The target was dTDP-4-dehydrorhamnose 3,5-epimerase, a bacterial enzyme of rhamnose biosynthesis, and the binder was a 65-residue minibinder.

Target sequence: MQDFSVKPTKLEGLWEVQTKIIPDERGSVMESYRESDYQKSGLPPLDGRLQVNATLSKKGTVRGIHAEYAHKFIQVAYGKIFAVIVDLRKNSPTAGQWQSFELKRGQGLFVSKGLGNAFQSISDEPSIYIYHFEKEWAPDMPGVSCNPLDPDLAIPWPIAEGSGMLISEKDRNNPSLKEILQQ

Starting binder: GNDMDDELYEFLELLLDRINSPDYDDEEEIQIESKDGIVMNVVFDEGATREEQKEFVRDVLENLR

The site centred on the target strand running through V52, A54 and L56, which paired backbone to backbone with the binder's third strand. The binder's helices covered target Y78, P126 and I128, while target R26 and R105 offered salt bridges. All structures and binding changes here were computed, and none was checked by measurement.

With L to K at position 15, E to P at position 46 and F to I at position 56, predicted affinity fell sharply. No reliable complex emerged. Binder L15 had grazed target L56, binder E46 had hydrogen-bonded to the backbone of target E169, and binder F56 had covered target L56, S57 and P126. Their effects could not be separated.

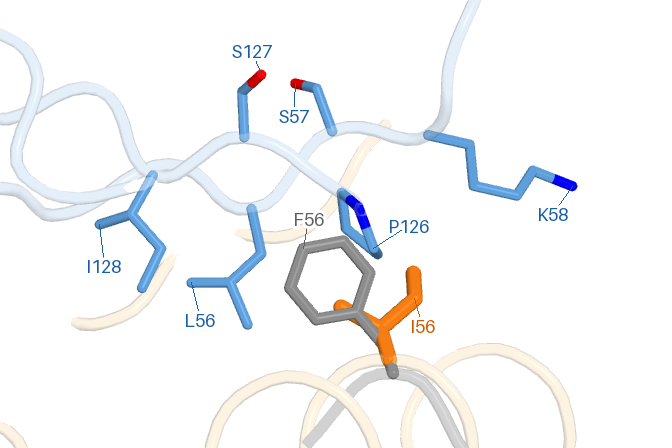
F to I at position 56 near target L56, P126 and I128, with the old side chain gray, the new one orange and target residues blue. Only one of the repeated predictions is pictured each time, with dashes for its possible hydrogen bonds; the text counts only contacts that most of the models share.

Putting L to Q at position 8 into the binder greatly lowered modelled affinity. The leucine, in the first helix, had rested against target Y78, and the variant could not be placed with confidence. A polar amide probably suited that aromatic surface poorly.

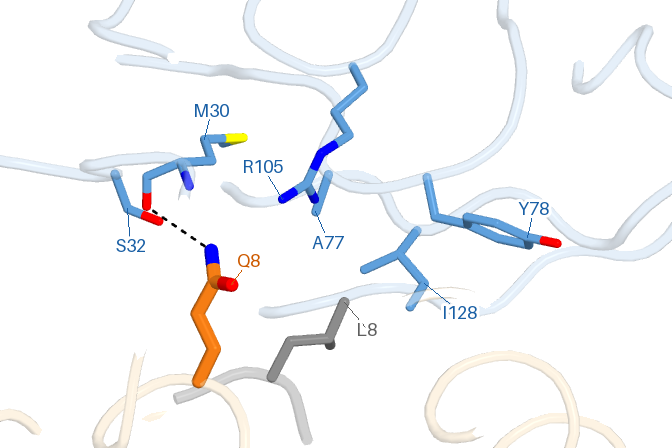
L to Q at position 8 near target A77, Y78 and R105.

Computationally, the binder carrying D to Q at position 5, I to A at position 38 and N to Q at position 41 bound far less well than the starting design. Binder D5 had formed a salt bridge with target R105, I38 had brushed target V52, and N41 had hydrogen-bonded to target N53 from the paired strand. The new binding mode was uncertain, leaving the cause open.

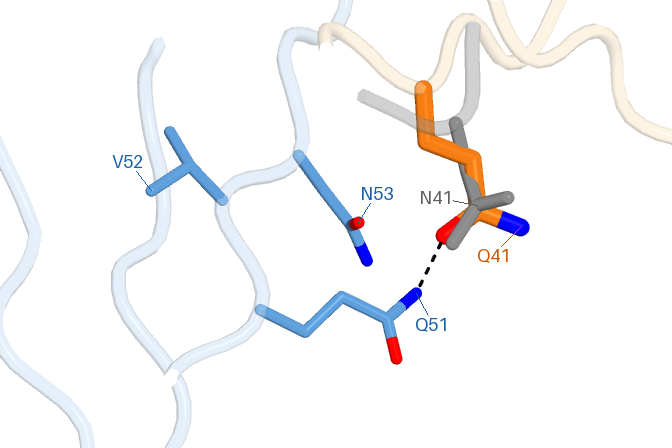
N to Q at position 41 beside target Q51, V52 and N53.

For the variant with D to N at position 5, L to F at position 8 and F to L at position 11, predicted binding was much weaker. It gave no dependable pose. The mutations removed the charge facing target R105 and reshaped the hydrophobic side chains against target Y78 and A54, so greasiness alone may not have been enough there.

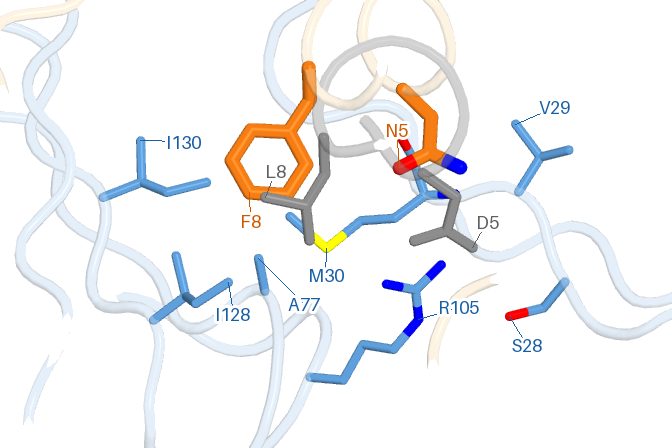
D to N at position 5 and L to F at position 8 near target M30, R105 and I128.

With E to R at position 46, expected affinity dropped steeply. The loop glutamate had lain against target S168 and bonded to the backbone of E169. Arginine may have been unable to take over that arrangement, though no trustworthy pose was available to show it.

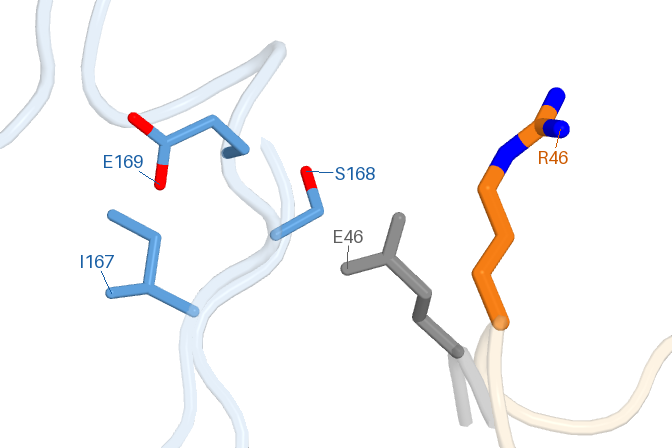
E to R at position 46 near target S168 and E169.

Introducing N to Y at position 2, E to I at position 7 and L to A at position 8 cut predicted affinity severely. Binder N2 had made no lasting contact and E7 had only skimmed target S32. The complex was poorly defined, but shrinking the leucine against target Y78 was a plausible cause.

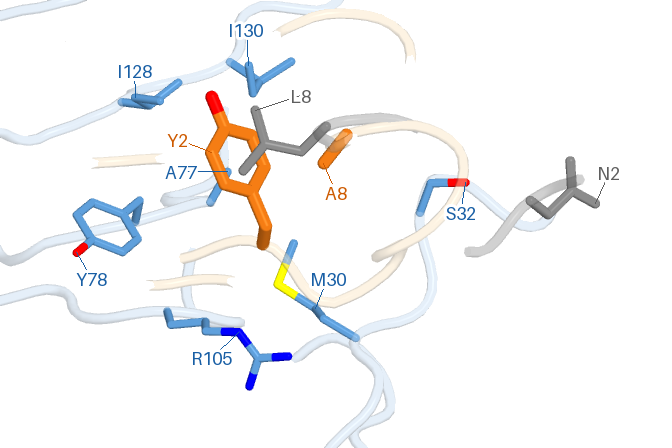
N to Y at position 2 and L to A at position 8, laid onto the earlier pose near target S32, Y78 and I128.

In the calculations, the binder carrying S to D at position 34 bound better than the starting design. Neither residue at this position in the second strand touched the target steadily, so contacts did not explain the gain. The mutation was kept, making this the best design so far.

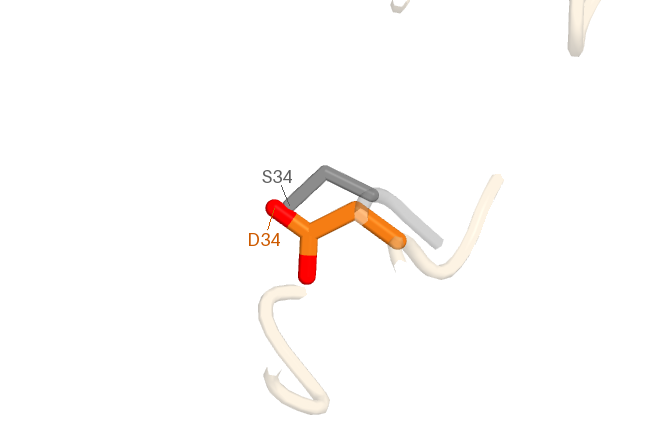
S to D at position 34, with no target residue close enough to be drawn.

For M to F at position 4, D to S at position 34 and N to E at position 63, modelled binding was far weaker than for the best design so far. Binder M4 had paired with the backbone of target M30, whereas phenylalanine paired with S28 and leaned on R26. Binder E63 lost the asparagine's hydrogen bond to target Y78, and binder L12 and F56 left target I128. Undoing the aspartate at position 34 probably added to the loss.

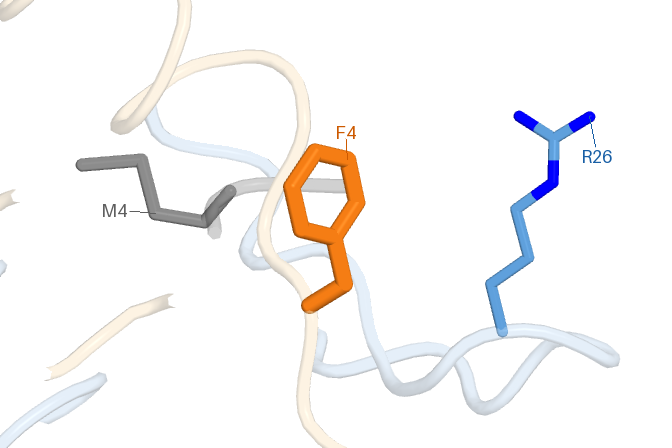
M to F at position 4 near target R26, with the old binder laid onto the new pose.

With V to L at position 42, predicted affinity declined drastically. The valine had sat against target L56 in the middle of the paired strand, and the variant found no convincing placement. Leucine is larger and less inclined to form strands, which may have disturbed the pairing.

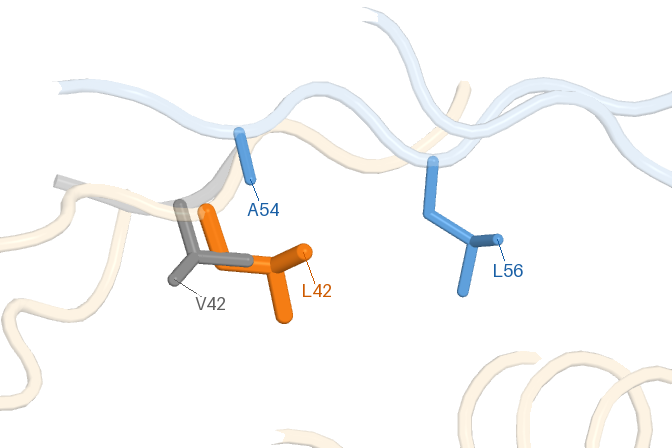
V to L at position 42 beside target A54 and L56.

When D to V at position 5, N to V at position 41 and V to D at position 43 went in, computed affinity held about level, and they were not kept. The binder gave up its salt bridge to target R105, its hydrogen bond to N53 and its packing against T55. Backbone pairing with target V52, A54 and L56 survived, suggesting that it mattered more than those side-chain contacts.

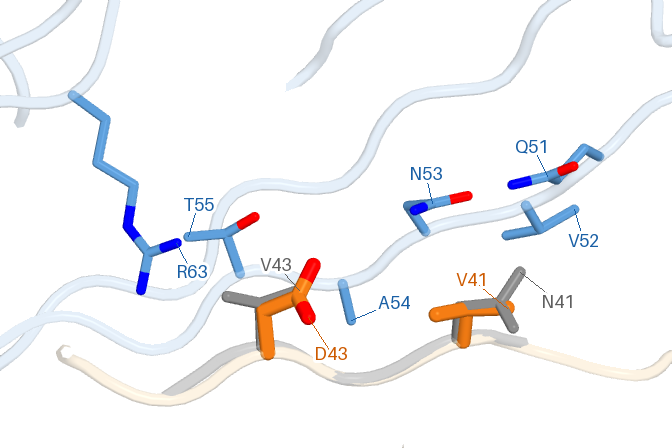
N to V at position 41 and V to D at position 43 along target V52, N53, A54 and T55.

Computationally, the binder with M to V at position 4, D to L at position 5 and E to Y at position 46 compared very unfavorably with the best design so far. The pose shifted. Binder V4 lost hold of target M30, L5 exchanged the R105 salt bridge for packing against target S32 and I130, and Y46 moved from target S168 and E169 to K58. These new contacts apparently did not offset the losses, which included packing against target T55 and I128.

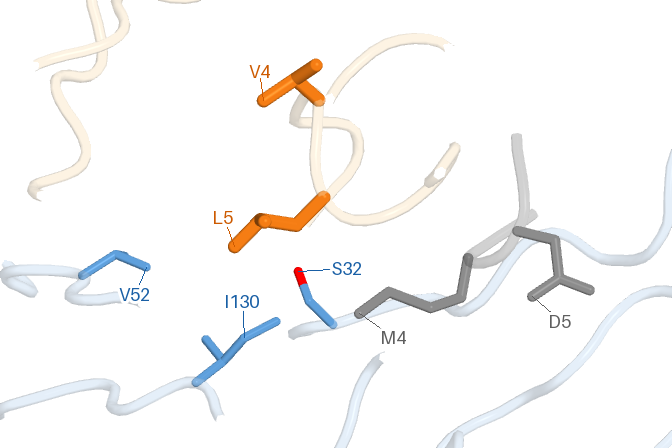
D to L at position 5 and M to V at position 4 near target S32, V52 and I130, with the old binder laid onto the new pose.

For D to L at position 6, V to I at position 43 and F to M at position 56, predicted binding was stronger than for the best design so far. Binder D6 had by then no stable contact, whereas leucine paired with the backbone of target M30 and nestled against M30 and I130. Binder I43 reached target N53 as well as T55, and M56 kept target L56 and P126 while trading S57 and I128 for K58. The pose shifted, bringing binder N2 to target Y33, G48 and L50. Burying leucine on a hydrophobic patch plausibly helped, but no mutation was tested alone. All three were carried forward.

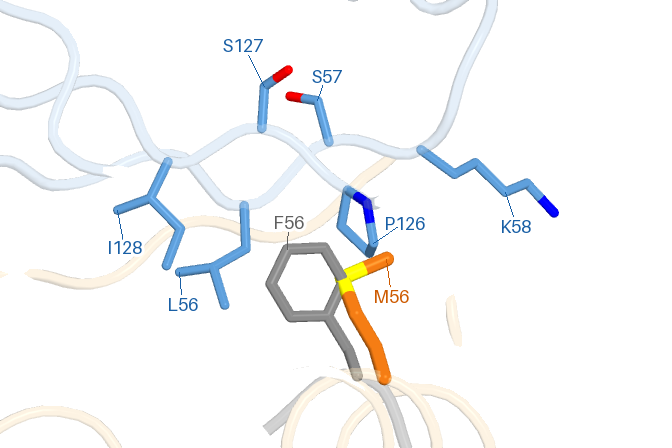
F to M at position 56 near target L56, K58 and P126.

With F to L at position 44, expected affinity fell a long way. Leucine still touched target L56, but the backbone hydrogen bond to target R63 disappeared. Binder D45 also let go of target T61, and E46 of target S168. The aromatic ring probably held the end of the strand and the following loop in place.

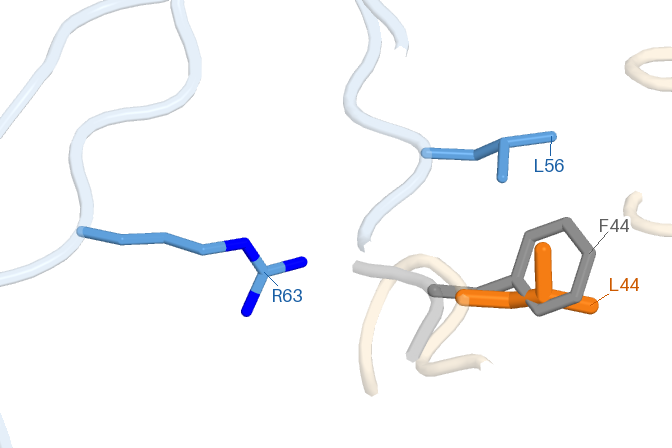
F to L at position 44 beside target L56 and R63.

Adding D to M at position 5, E to M at position 7 and V to E at position 60 greatly reduced modelled affinity. Binder D5 had bridged to target R34, both D5 and E7 had lain against target V29, and V60 had covered target Y78 and P126. None of the replacements made a steady contact. Relief of like-charge proximity to target E31 and D24 did not compensate, and glutamate was probably ill suited to the Y78 patch.

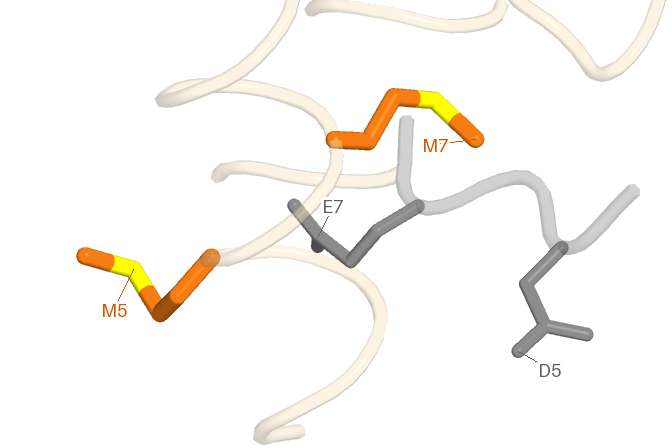
D to M at position 5 and E to M at position 7, with the old binder laid onto the new pose and no target residue close enough to be drawn.

In the calculations, the binder carrying N to M at position 2, M to F at position 4 and E to L at position 7 bound comparably to the best design so far, which was retained. Binder F4 reproduced methionine's contacts with target S32, Y33, V52 and H132. Binder M2 lost the hydrogen bonds to target G48 and L50, while L7 removed a negative charge near target D24 but made only glancing contacts. The changes may have been minor or may have cancelled.

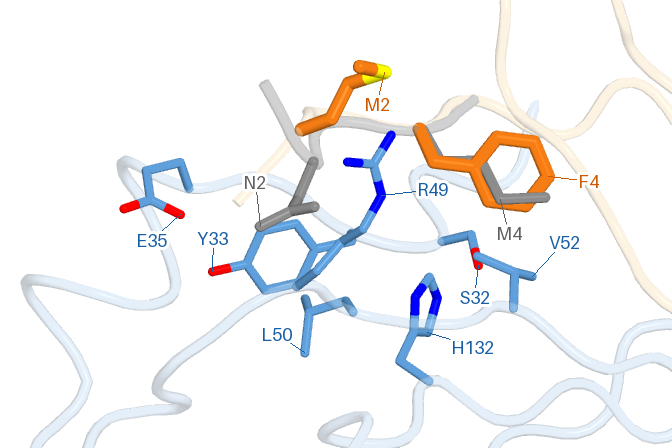
M to F at position 4 and N to M at position 2 near target S32, Y33, L50, V52 and H132.

For E to K at position 46, predicted binding was on par with the best design so far, and the mutation was not adopted. Contact with target S168 faded, and binder F44 lost its bond to target R63. Here the glutamate already lacked its earlier bond to target E169, which may explain why lysine was tolerated when arginine in the starting design was not.

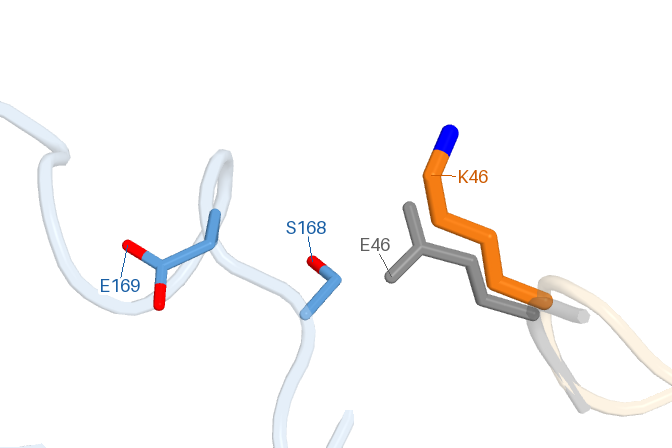
E to K at position 46 near target S168 and E169.

With D to L at position 3, N to W at position 41 and M to I at position 56, computed affinity decreased. Binder L3 lost the aspartate's salt bridge to target R34 and its bond to the E35 backbone, and binder N2 slipped from target G48 and L50. Binder W41 exchanged the hydrogen bond to target N53 for packing against W137 and P139, while I56 kept methionine's partners. The lost polar contacts seemed to outweigh the added surface.

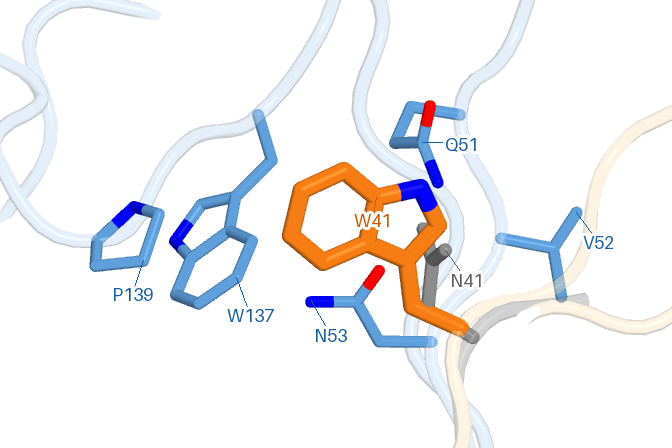
N to W at position 41 near target N53, W137 and P139.

Putting in D to A at position 3, E to K at position 13 and I to V at position 43 lowered predicted affinity. Salt bridges to target R34 and R26 both vanished, and binder V43 kept its backbone pairing but no longer covered target N53 and T55. Binder N2 moved over to target E35. Removing acids opposite arginines was a likely, though not isolated, cause.

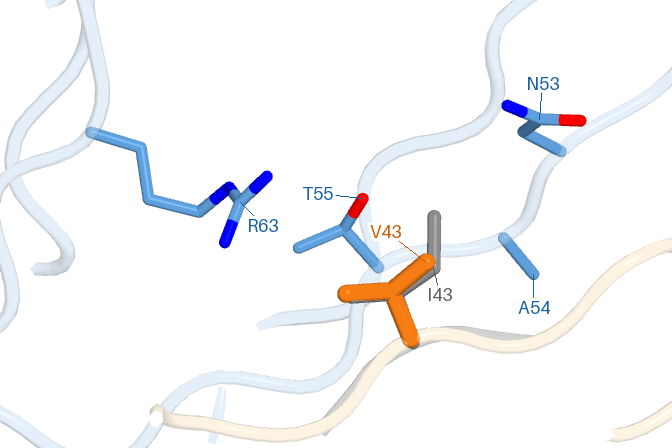
I to V at position 43 near target N53, A54 and T55.

The best design overall combined S to D at position 34, D to L at position 6, V to I at position 43 and F to M at position 56. It was predicted to bind far better than the start, with a confidently modelled interface.

Final binder: GNDMDLELYEFLELLLDRINSPDYDDEEEIQIEDKDGIVMNVIFDEGATREEQKEMVRDVLENLR

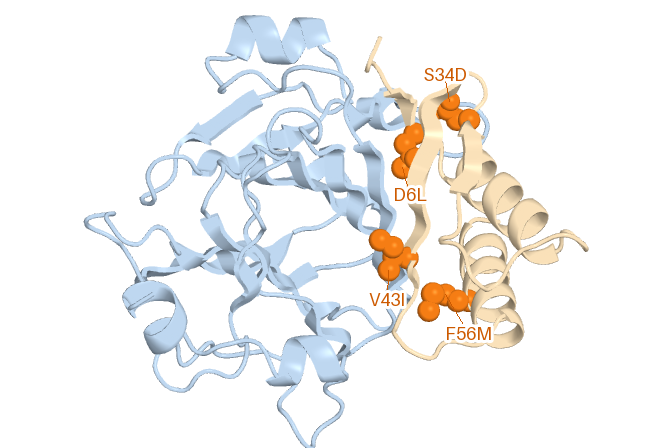
The whole final complex, with the target pale blue, the binder pale orange and side chains that differ from the start as orange spheres.

For this target, the predictions favored backbone pairing along two stretches: binder positions 41 and 43 with target V52 to L56, and positions 4 and 6 with target M30 to Y33. They favored valine at binder position 42, phenylalanine at 44 and leucine at 8, where single replacements by leucine, leucine and glutamine respectively were very costly. Aspartate at 34 also helped, for reasons unseen at the interface.

Evidence from combined mutations pointed to hydrophobic side chains at binder positions 4, 6, 11, 43, 56 and 60, and to acids at 3 and 13 facing target R34 and R26. Positions 2, 7 and 41 appeared more forgiving, and tolerance at 5 and 46 depended on context. The predictions argued against polar or charged replacements on the hydrophobic contacts with target Y78, against disturbing the paired strand, and against trading the salt bridges at 3 and 13 for nonpolar or positive side chains.